User: How does this minibinder sit on its target, a SET domain-containing protein from Actinomycetes?

Target: MRGGLGDEVHANGVRIVMDRDKGRCVVSARRFAPGETVVAGDVERAVPIRTNHSFQVGWDTHVDLTTPARDINHSCEPNTGIRDNDRGGFDFVALREIFPSEEITWDYETSEYVSIAVSRCLCGENRCRSAIRGFKYRQEDETWQPTHLAGYLREEYDAVSTAREASGAGRHPVAREV

Starting design: MYQGFFTWEEEEELIEVIKEALEEGSSEDARAAARKFLEKYAEENGDLDDEDDFEYYSHYIDMVVEQLQ

Predicted starting complex, target first:
């Protein structure tokens, strides 16, 4: 017996469960509406080096978030998106209705510039990208239009998107009419 | 957040092994100490025998050592 206490954490209607292949998973214990904050990720500590479990919140800034945020796994088709909060961390906001027993997930490529956290993607989604390399490489997909992105990445994303539109609009020659 | 073999507690232990080895010796000593940690973990858990997993953790160790120097 492990002291008679549960191994789960219940914060705002989520709990931590163990999966054989993924380790700790955060799962919903209630319904969440679109736009609802599912997990508020507070900074537990700034870390001097990045690790597989740290969160990149700035170009040179990595933090450990509090439980349960620190245990939320990656999905290529996630049910939450991140939003910078005023405490230096991320809130995890429902992108759609989330039902009890669904795993809470987010896309690591929306915060990690170059990702090291996923050796092999286990999200199981139909559009799984398999290799999760980070925002730097994810933005090579011109169809990618993230609505939820770490604040430190927004300016780069907007600049690349704008340049791509200008190039497309200004470079299509009318010479094809011949 | 992580999809691999180590909990964040186990990762912390590995990083401390690397830190201590770097304080006492070279980066080669630290990589050797980290490899020994991985071998012990694999023996105890029956994991880390896939070529892709081995290559991943070798790169991970290099990344940690680089950041600590």
């Amino acid at each position: 017996m492990r002291g008679g206490l549960g191994d789960e954490v219940h914060a705002n209607g989520v709990r931590i469960v163990m999966d054989r292949d993924k380790g700790r998973c955060v799962v919903s214990a209630r319904r969440f509406a679109p736009g609802e904050t599912v997990v508020a990720g507070d900074v537990e500590r700034a870390v001097p080096i990045r690790t597989n479990h740290s969160f990149q919140v700035g170009w040179d800034t990595h933090v450990d978030l509090t439980t349960p945020a620190r245990d939320i796994n990656h999905s290529c088709e996630p049910n939450t998106g991140i939003r910078d909060n005023d405490r230096g961390g991320f809130d995890f906001v429902a992108l759609r209705e989330i039902f009890p027993s669904e795993e809470i997930t987010w896309d690591y490529e929306t915060s990690e510039y170059v990702s090291i956290a996923v050796s092999r993607c286990l999200c199981g989604e139909n559009r799984c990208r398999s290799a999760i390399r980070g925002f730097k490489y994810r933005q090579e997909d011109e169809t990618w239009q993230p609505t939820h992105l770490a604040g430190y990445l927004r300016e780069e994303y907007d600049a690349v998107s704008t340049a791509r539109e200008a190039s497309g609009a200004g470079r299509h020659p009318v010479a094809r009419e011949v | 957040m992580y999809q691999g073999f180590f909990t964040w507690e186990e990762e912390e232990e590995l990083i401390e092994v690397i830190k201590e080895a770097l304080e006492e010796g070279s980066s080669e000593d630290a990589r050797a100490a980290a490899r020994k940690f991985l071998e012990k973990y694999a023996e105890e858990n029956g994991d880390l025998d896939d070529e892709d997993d081995f290559e991943y953790y070798s790169h991970y160790i290099d990344m940690v050592v680089e950041q600590l120097q």

Advisor: It binds through its first and third helices. In the first, W8 lies against target H53 and R70, E9 forms a salt bridge with target R24, and E11 hydrogen-bonds to target N52 and H53. In the third, Y56 and Y60 meet target N52, while Q67 and L68 rest on target I49. All structures and binding effects here are computed, not measured.

User: What do M1F, E9Y and D53Y do in the first round?

Advisor: Computed binding goes down sharply, and no reliable pose emerges. The tyrosines remove the charges that pair E9 with target R24 and D53 with target R120, a plausible cause.

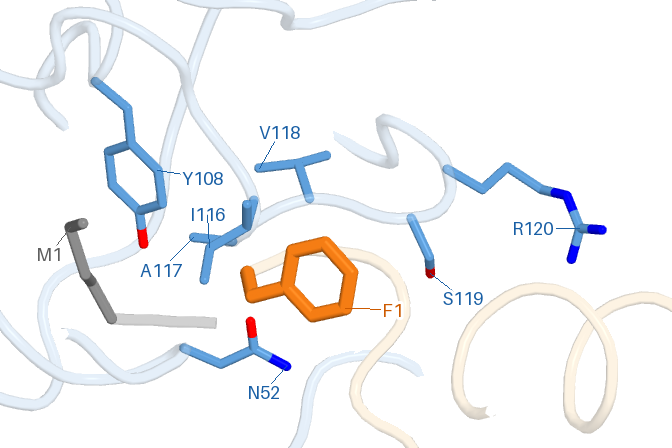
M1F is overlaid on the earlier pose near target Y108 and A117, with old side chains gray, new ones orange and target residues blue. Only one of the repeated predictions is pictured each time, with dashes for its possible hydrogen bonds; the text counts only contacts that most of the models share.

User: What about Q3E, F6Y and L68T?

Advisor: The variant is predicted to bind more weakly. Y6 reaches target D21, K22 and G23, but the smaller, more polar T68 only grazes target I49, and I15 loses that residue too. Poorer hydrophobic cover there may outweigh the gain.

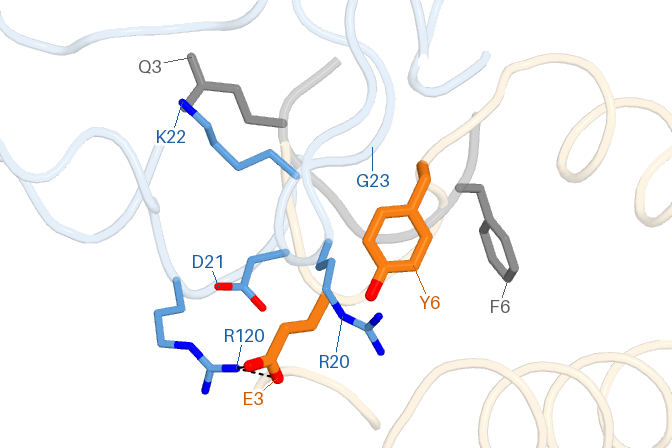
Q3E and F6Y are shown with target D21, K22, G23 and R120.

User: And Y2Q, G4T and I15Y?

Advisor: Binding is far less likely, by the model, which cannot place the binder with confidence. Of the replaced residues, only I15 has firm contacts, with target I49 and T51, so tyrosine may be too bulky there.

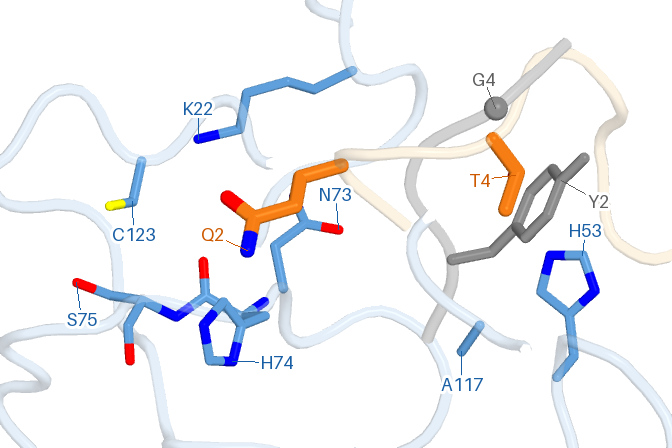
Y2Q and G4T are overlaid on the earlier pose near target K22, H53 and N73.

User: How do F6L and Y60L fare?

Advisor: They are predicted to be very damaging, leaving the pose uncertain. F6 only brushes target H53, whereas Y60 lies against target N52, so losing the latter ring is the likelier cause.

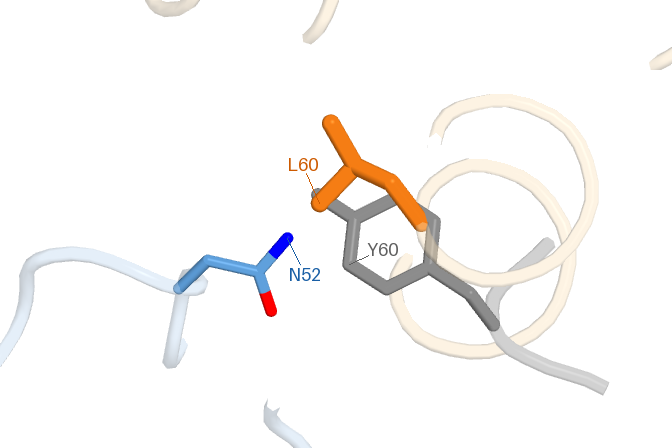
Y60L is shown beside target N52.

User: What happens with Y2R, Q3V and Q67V?

Advisor: Computed binding goes down, and the binder shifts. V3 finds target L122, but valine cannot keep Q67's hydrogen bond to the target R50 backbone. Despite new hydrogen bonds from E11 and E12, W8 leaves target H53 and R70, and E9 leaves target R24.

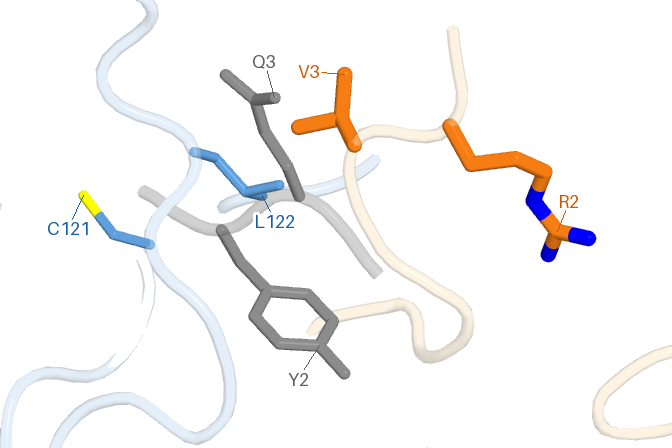
Q3V and Y2R are shown with target C121 and L122.

User: What about M1P with F6M?

Advisor: This pair is predicted to be advantageous and gives the current lead. Both positions touch the target only lightly before and after, so their own contacts don't explain it. Elsewhere, Y60 gains contact with target T51 and a hydrogen bond to the target N52 backbone.

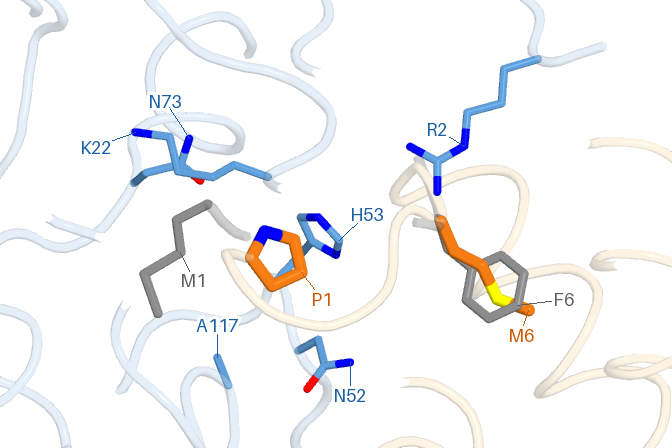
M1P and F6M are shown with target K22, N52, H53 and A117.

User: How do E10P, E11D and Y60D affect that lead?

Advisor: Predicted binding is much weaker, with no dependable pose. Proline can disrupt the first helix, D11 may be too short for E11's bonds to target N52 and H53, and D60 removes the ring covering target T51 and N52.

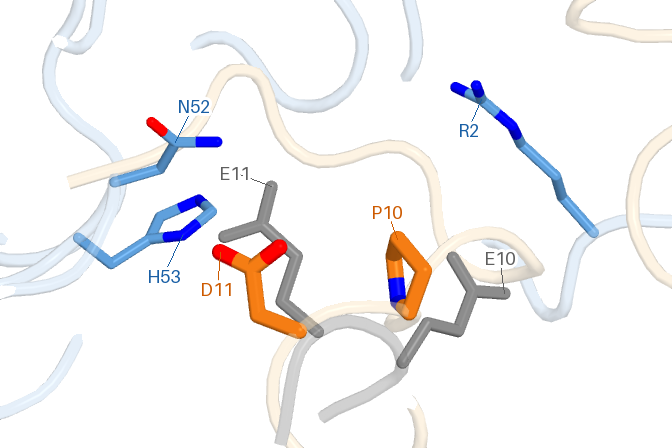
E11D and E10P are overlaid on the earlier pose near target N52 and H53.

User: And F5Y, E9D and Y56W?

Advisor: Computed binding drops steeply. The shorter D9 loses the salt bridge to target R24, and Y5 gives up F5's contact with target D21. W56 lies along target I116, A117 and S119 but loses the hydrogen bond to target N52.

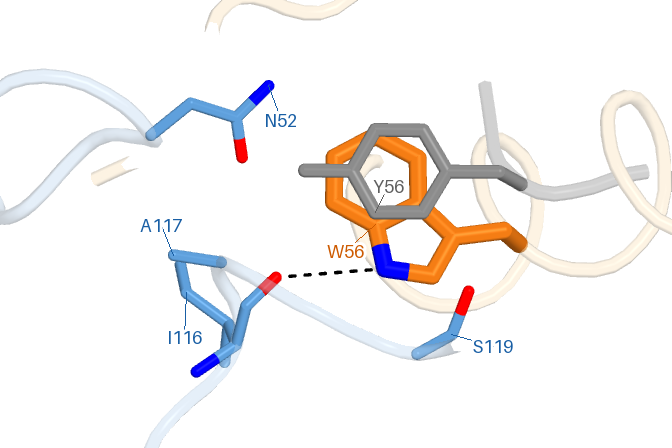
Y56W is shown with target N52, I116, A117 and S119.

User: What comes of F5K, T7P and E12Q?

Advisor: The design is more likely to bind, by the model, and becomes the current lead. K5 touches target K22 as well as D21, whose negative charge may suit lysine. P7 only skims target R24, and Q12 trades a salt bridge with target R45 for a hydrogen bond. W8 also gains a hydrogen bond to target D64. The credit can't be assigned to one substitution.

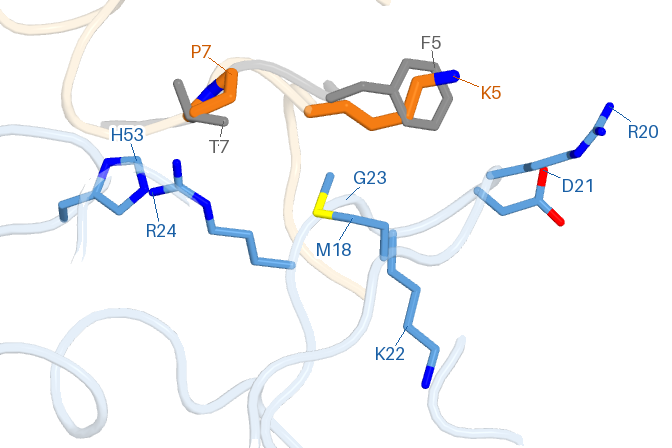
F5K and T7P are shown with target D21, K22, R24 and H53.

User: What about E9D with E11K?

Advisor: The model finds them severely damaging and settles on no pose. D9 may fall short of target R24, while K11 reverses the charge of a side chain that hydrogen-bonds to target N52 and H53.

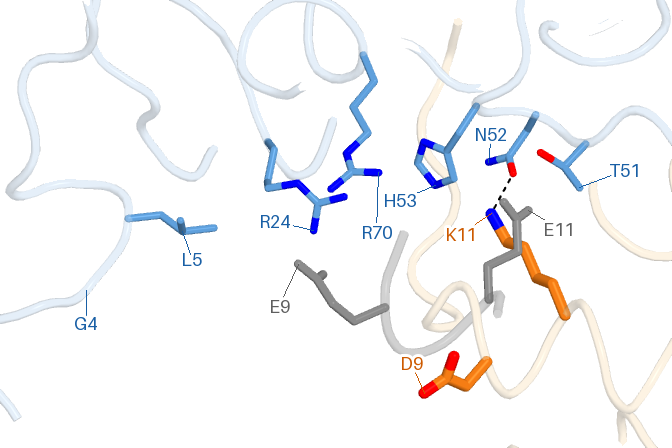
E11K and E9D are shown with target R24, N52 and H53.

User: And P1M with E9G?

Advisor: Computed binding goes down. The restored M1 lies against target H53 and A117, and its backbone hydrogen-bonds to target N73. That apparently cannot offset G9, which loses the salt bridge to target R24 and may loosen the helix.

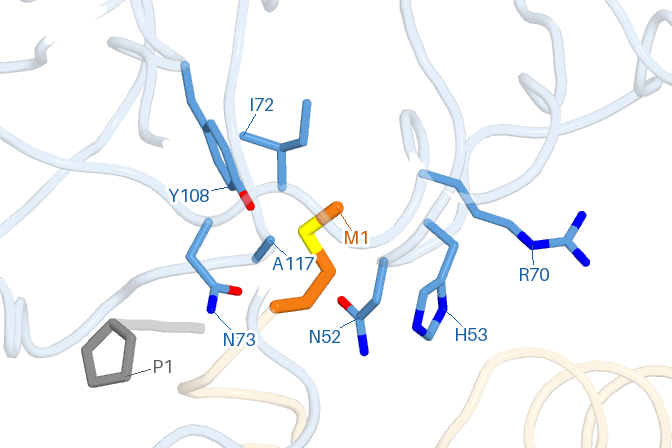
P1M is shown with target H53, N73 and A117.

User: How do E9Y, Y60K and L68K fare?

Advisor: They are predicted to bind far more weakly, without a trustworthy pose. The acid facing target R24 and the ring over target T51 and N52 both go, and a charge replaces the leucine against hydrophobic target I49. Any of these could contribute.

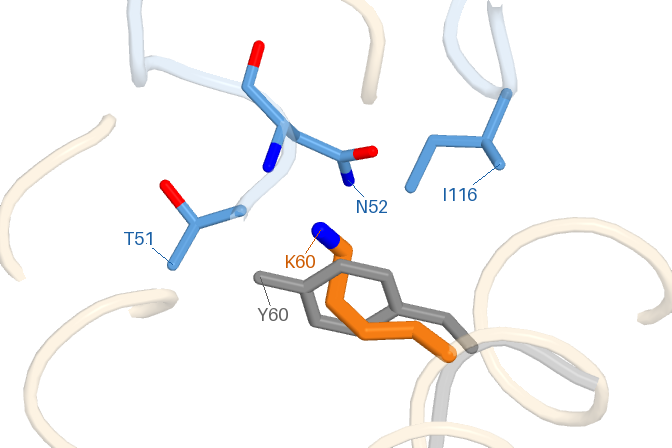
Y60K is overlaid on the earlier pose near target T51, N52 and I116.

User: What do K5E, E11D and I15Y do?

Advisor: Binding becomes much less likely, by the model, and the placement is unresolved. E5 may repel target D21, D11 shortens the reach to target N52 and H53, and Y15 may crowd target T51.

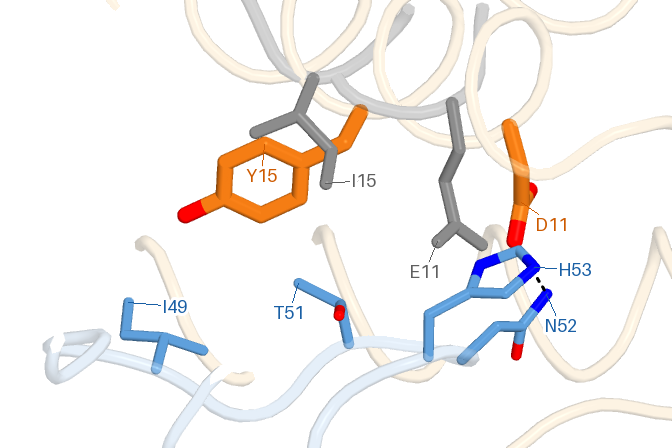
E11D and I15Y are shown with target I49, T51, N52 and H53.

User: What about P1I, V64S and Q67R?

Advisor: Computed binding falls a long way, with no convincing pose. P1 and V64 make only light contact, but Q67 hydrogen-bonds to the target R50 backbone, and arginine would put a like charge beside that residue.

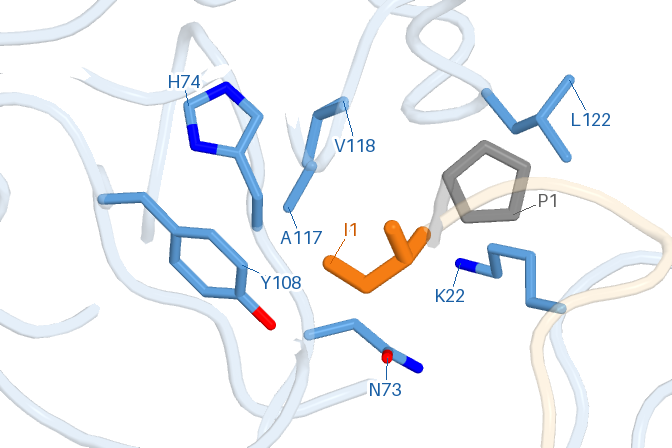
P1I is shown with target K22, N73 and A117.

User: And V64E with Q67M?

Advisor: These are predicted to be strongly damaging, and the binder's position is unclear. Methionine lacks the amide that bonds to the target R50 backbone, and E64 brings a charge near target I49.

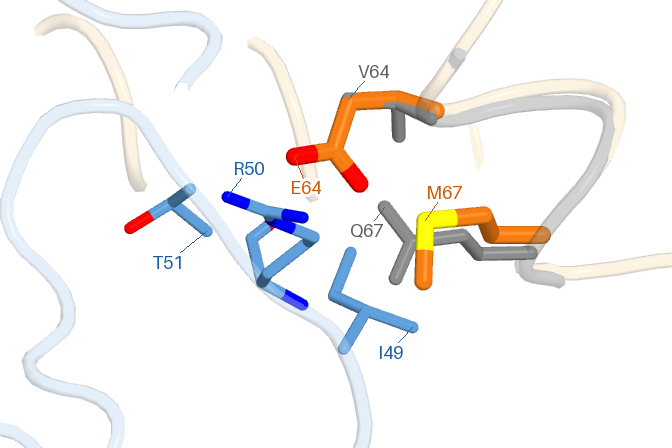
Q67M and V64E are overlaid on the earlier pose near target I49, R50 and T51.

User: What happens with W8Y, E20Q and M63F?

Advisor: The design is predicted to bind more tightly, so all three are kept. Y8 preserves tryptophan's contacts with target H53, D64 and R70, including the hydrogen bond to D64. F63 extends from target I116 to R50, and E9 adds a salt bridge to target R70. Q20, like E20, stays clear of the target. The broader packing and added charge pair may both help.

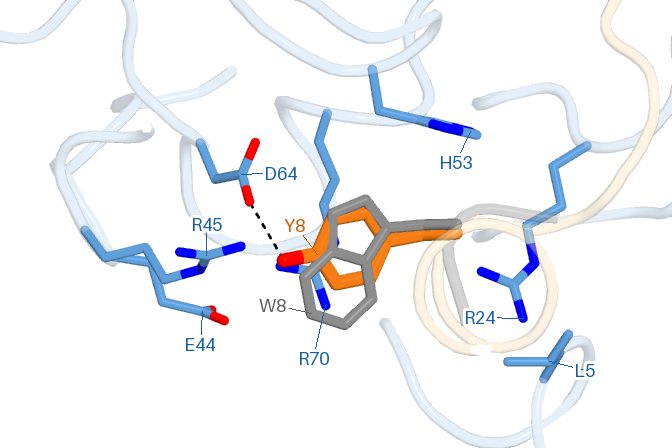
W8Y is shown with target H53, D64 and R70.

User: Which design is best overall?

Advisor: That one, carrying M1P, F5K, F6M, T7P, W8Y, E12Q, E20Q and M63F. It has a confidently modelled interface and is predicted to bind far more tightly than the start.

Final design: PYQGKMPYEEEQELIEVIKQALEEGSSEDARAAARKFLEKYAEENGDLDDEDDFEYYSHYIDFVVEQLQ

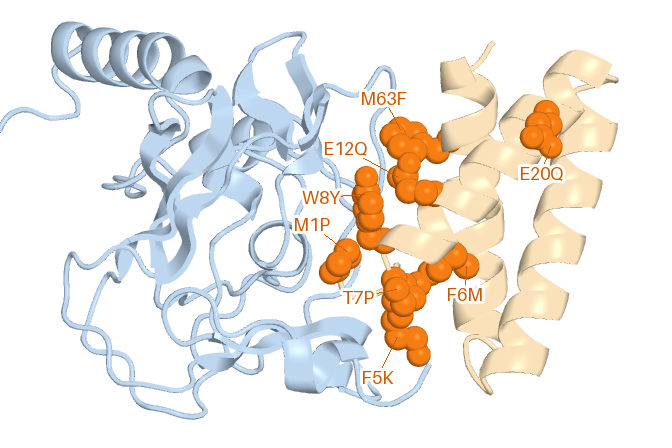
The final complex shows the target in pale blue, the binder in pale orange and side chains changed from the start as orange spheres.

User: What does this target want from a binder?

Advisor: In the first helix, the predictions favor an aromatic hydrogen-bond donor at 8 for target H53, D64 and R70, glutamate at 9 for target R24 and R70, glutamate at 11 for target N52 and H53, and isoleucine at 15 against target T51.

In the third helix, they favor tyrosines at 56 and 60 around target N52, a large hydrophobic residue at 63 for target R50 and I116, glutamine at 67 for the target R50 backbone, and leucine at 68 on target I49. The binder's opening loop adds support in the final model, with Y2 lying against target K22, H74 and L122, and Q3 bonding to the backbone of target S119 and R120.

Because substitutions come in groups, individual effects remain inferences. Still, the predictions argue against shortening or replacing the glutamates at 9 and 11, removing the ring at 60 or the amide at 67, and placing bulkier or more polar side chains near target I49.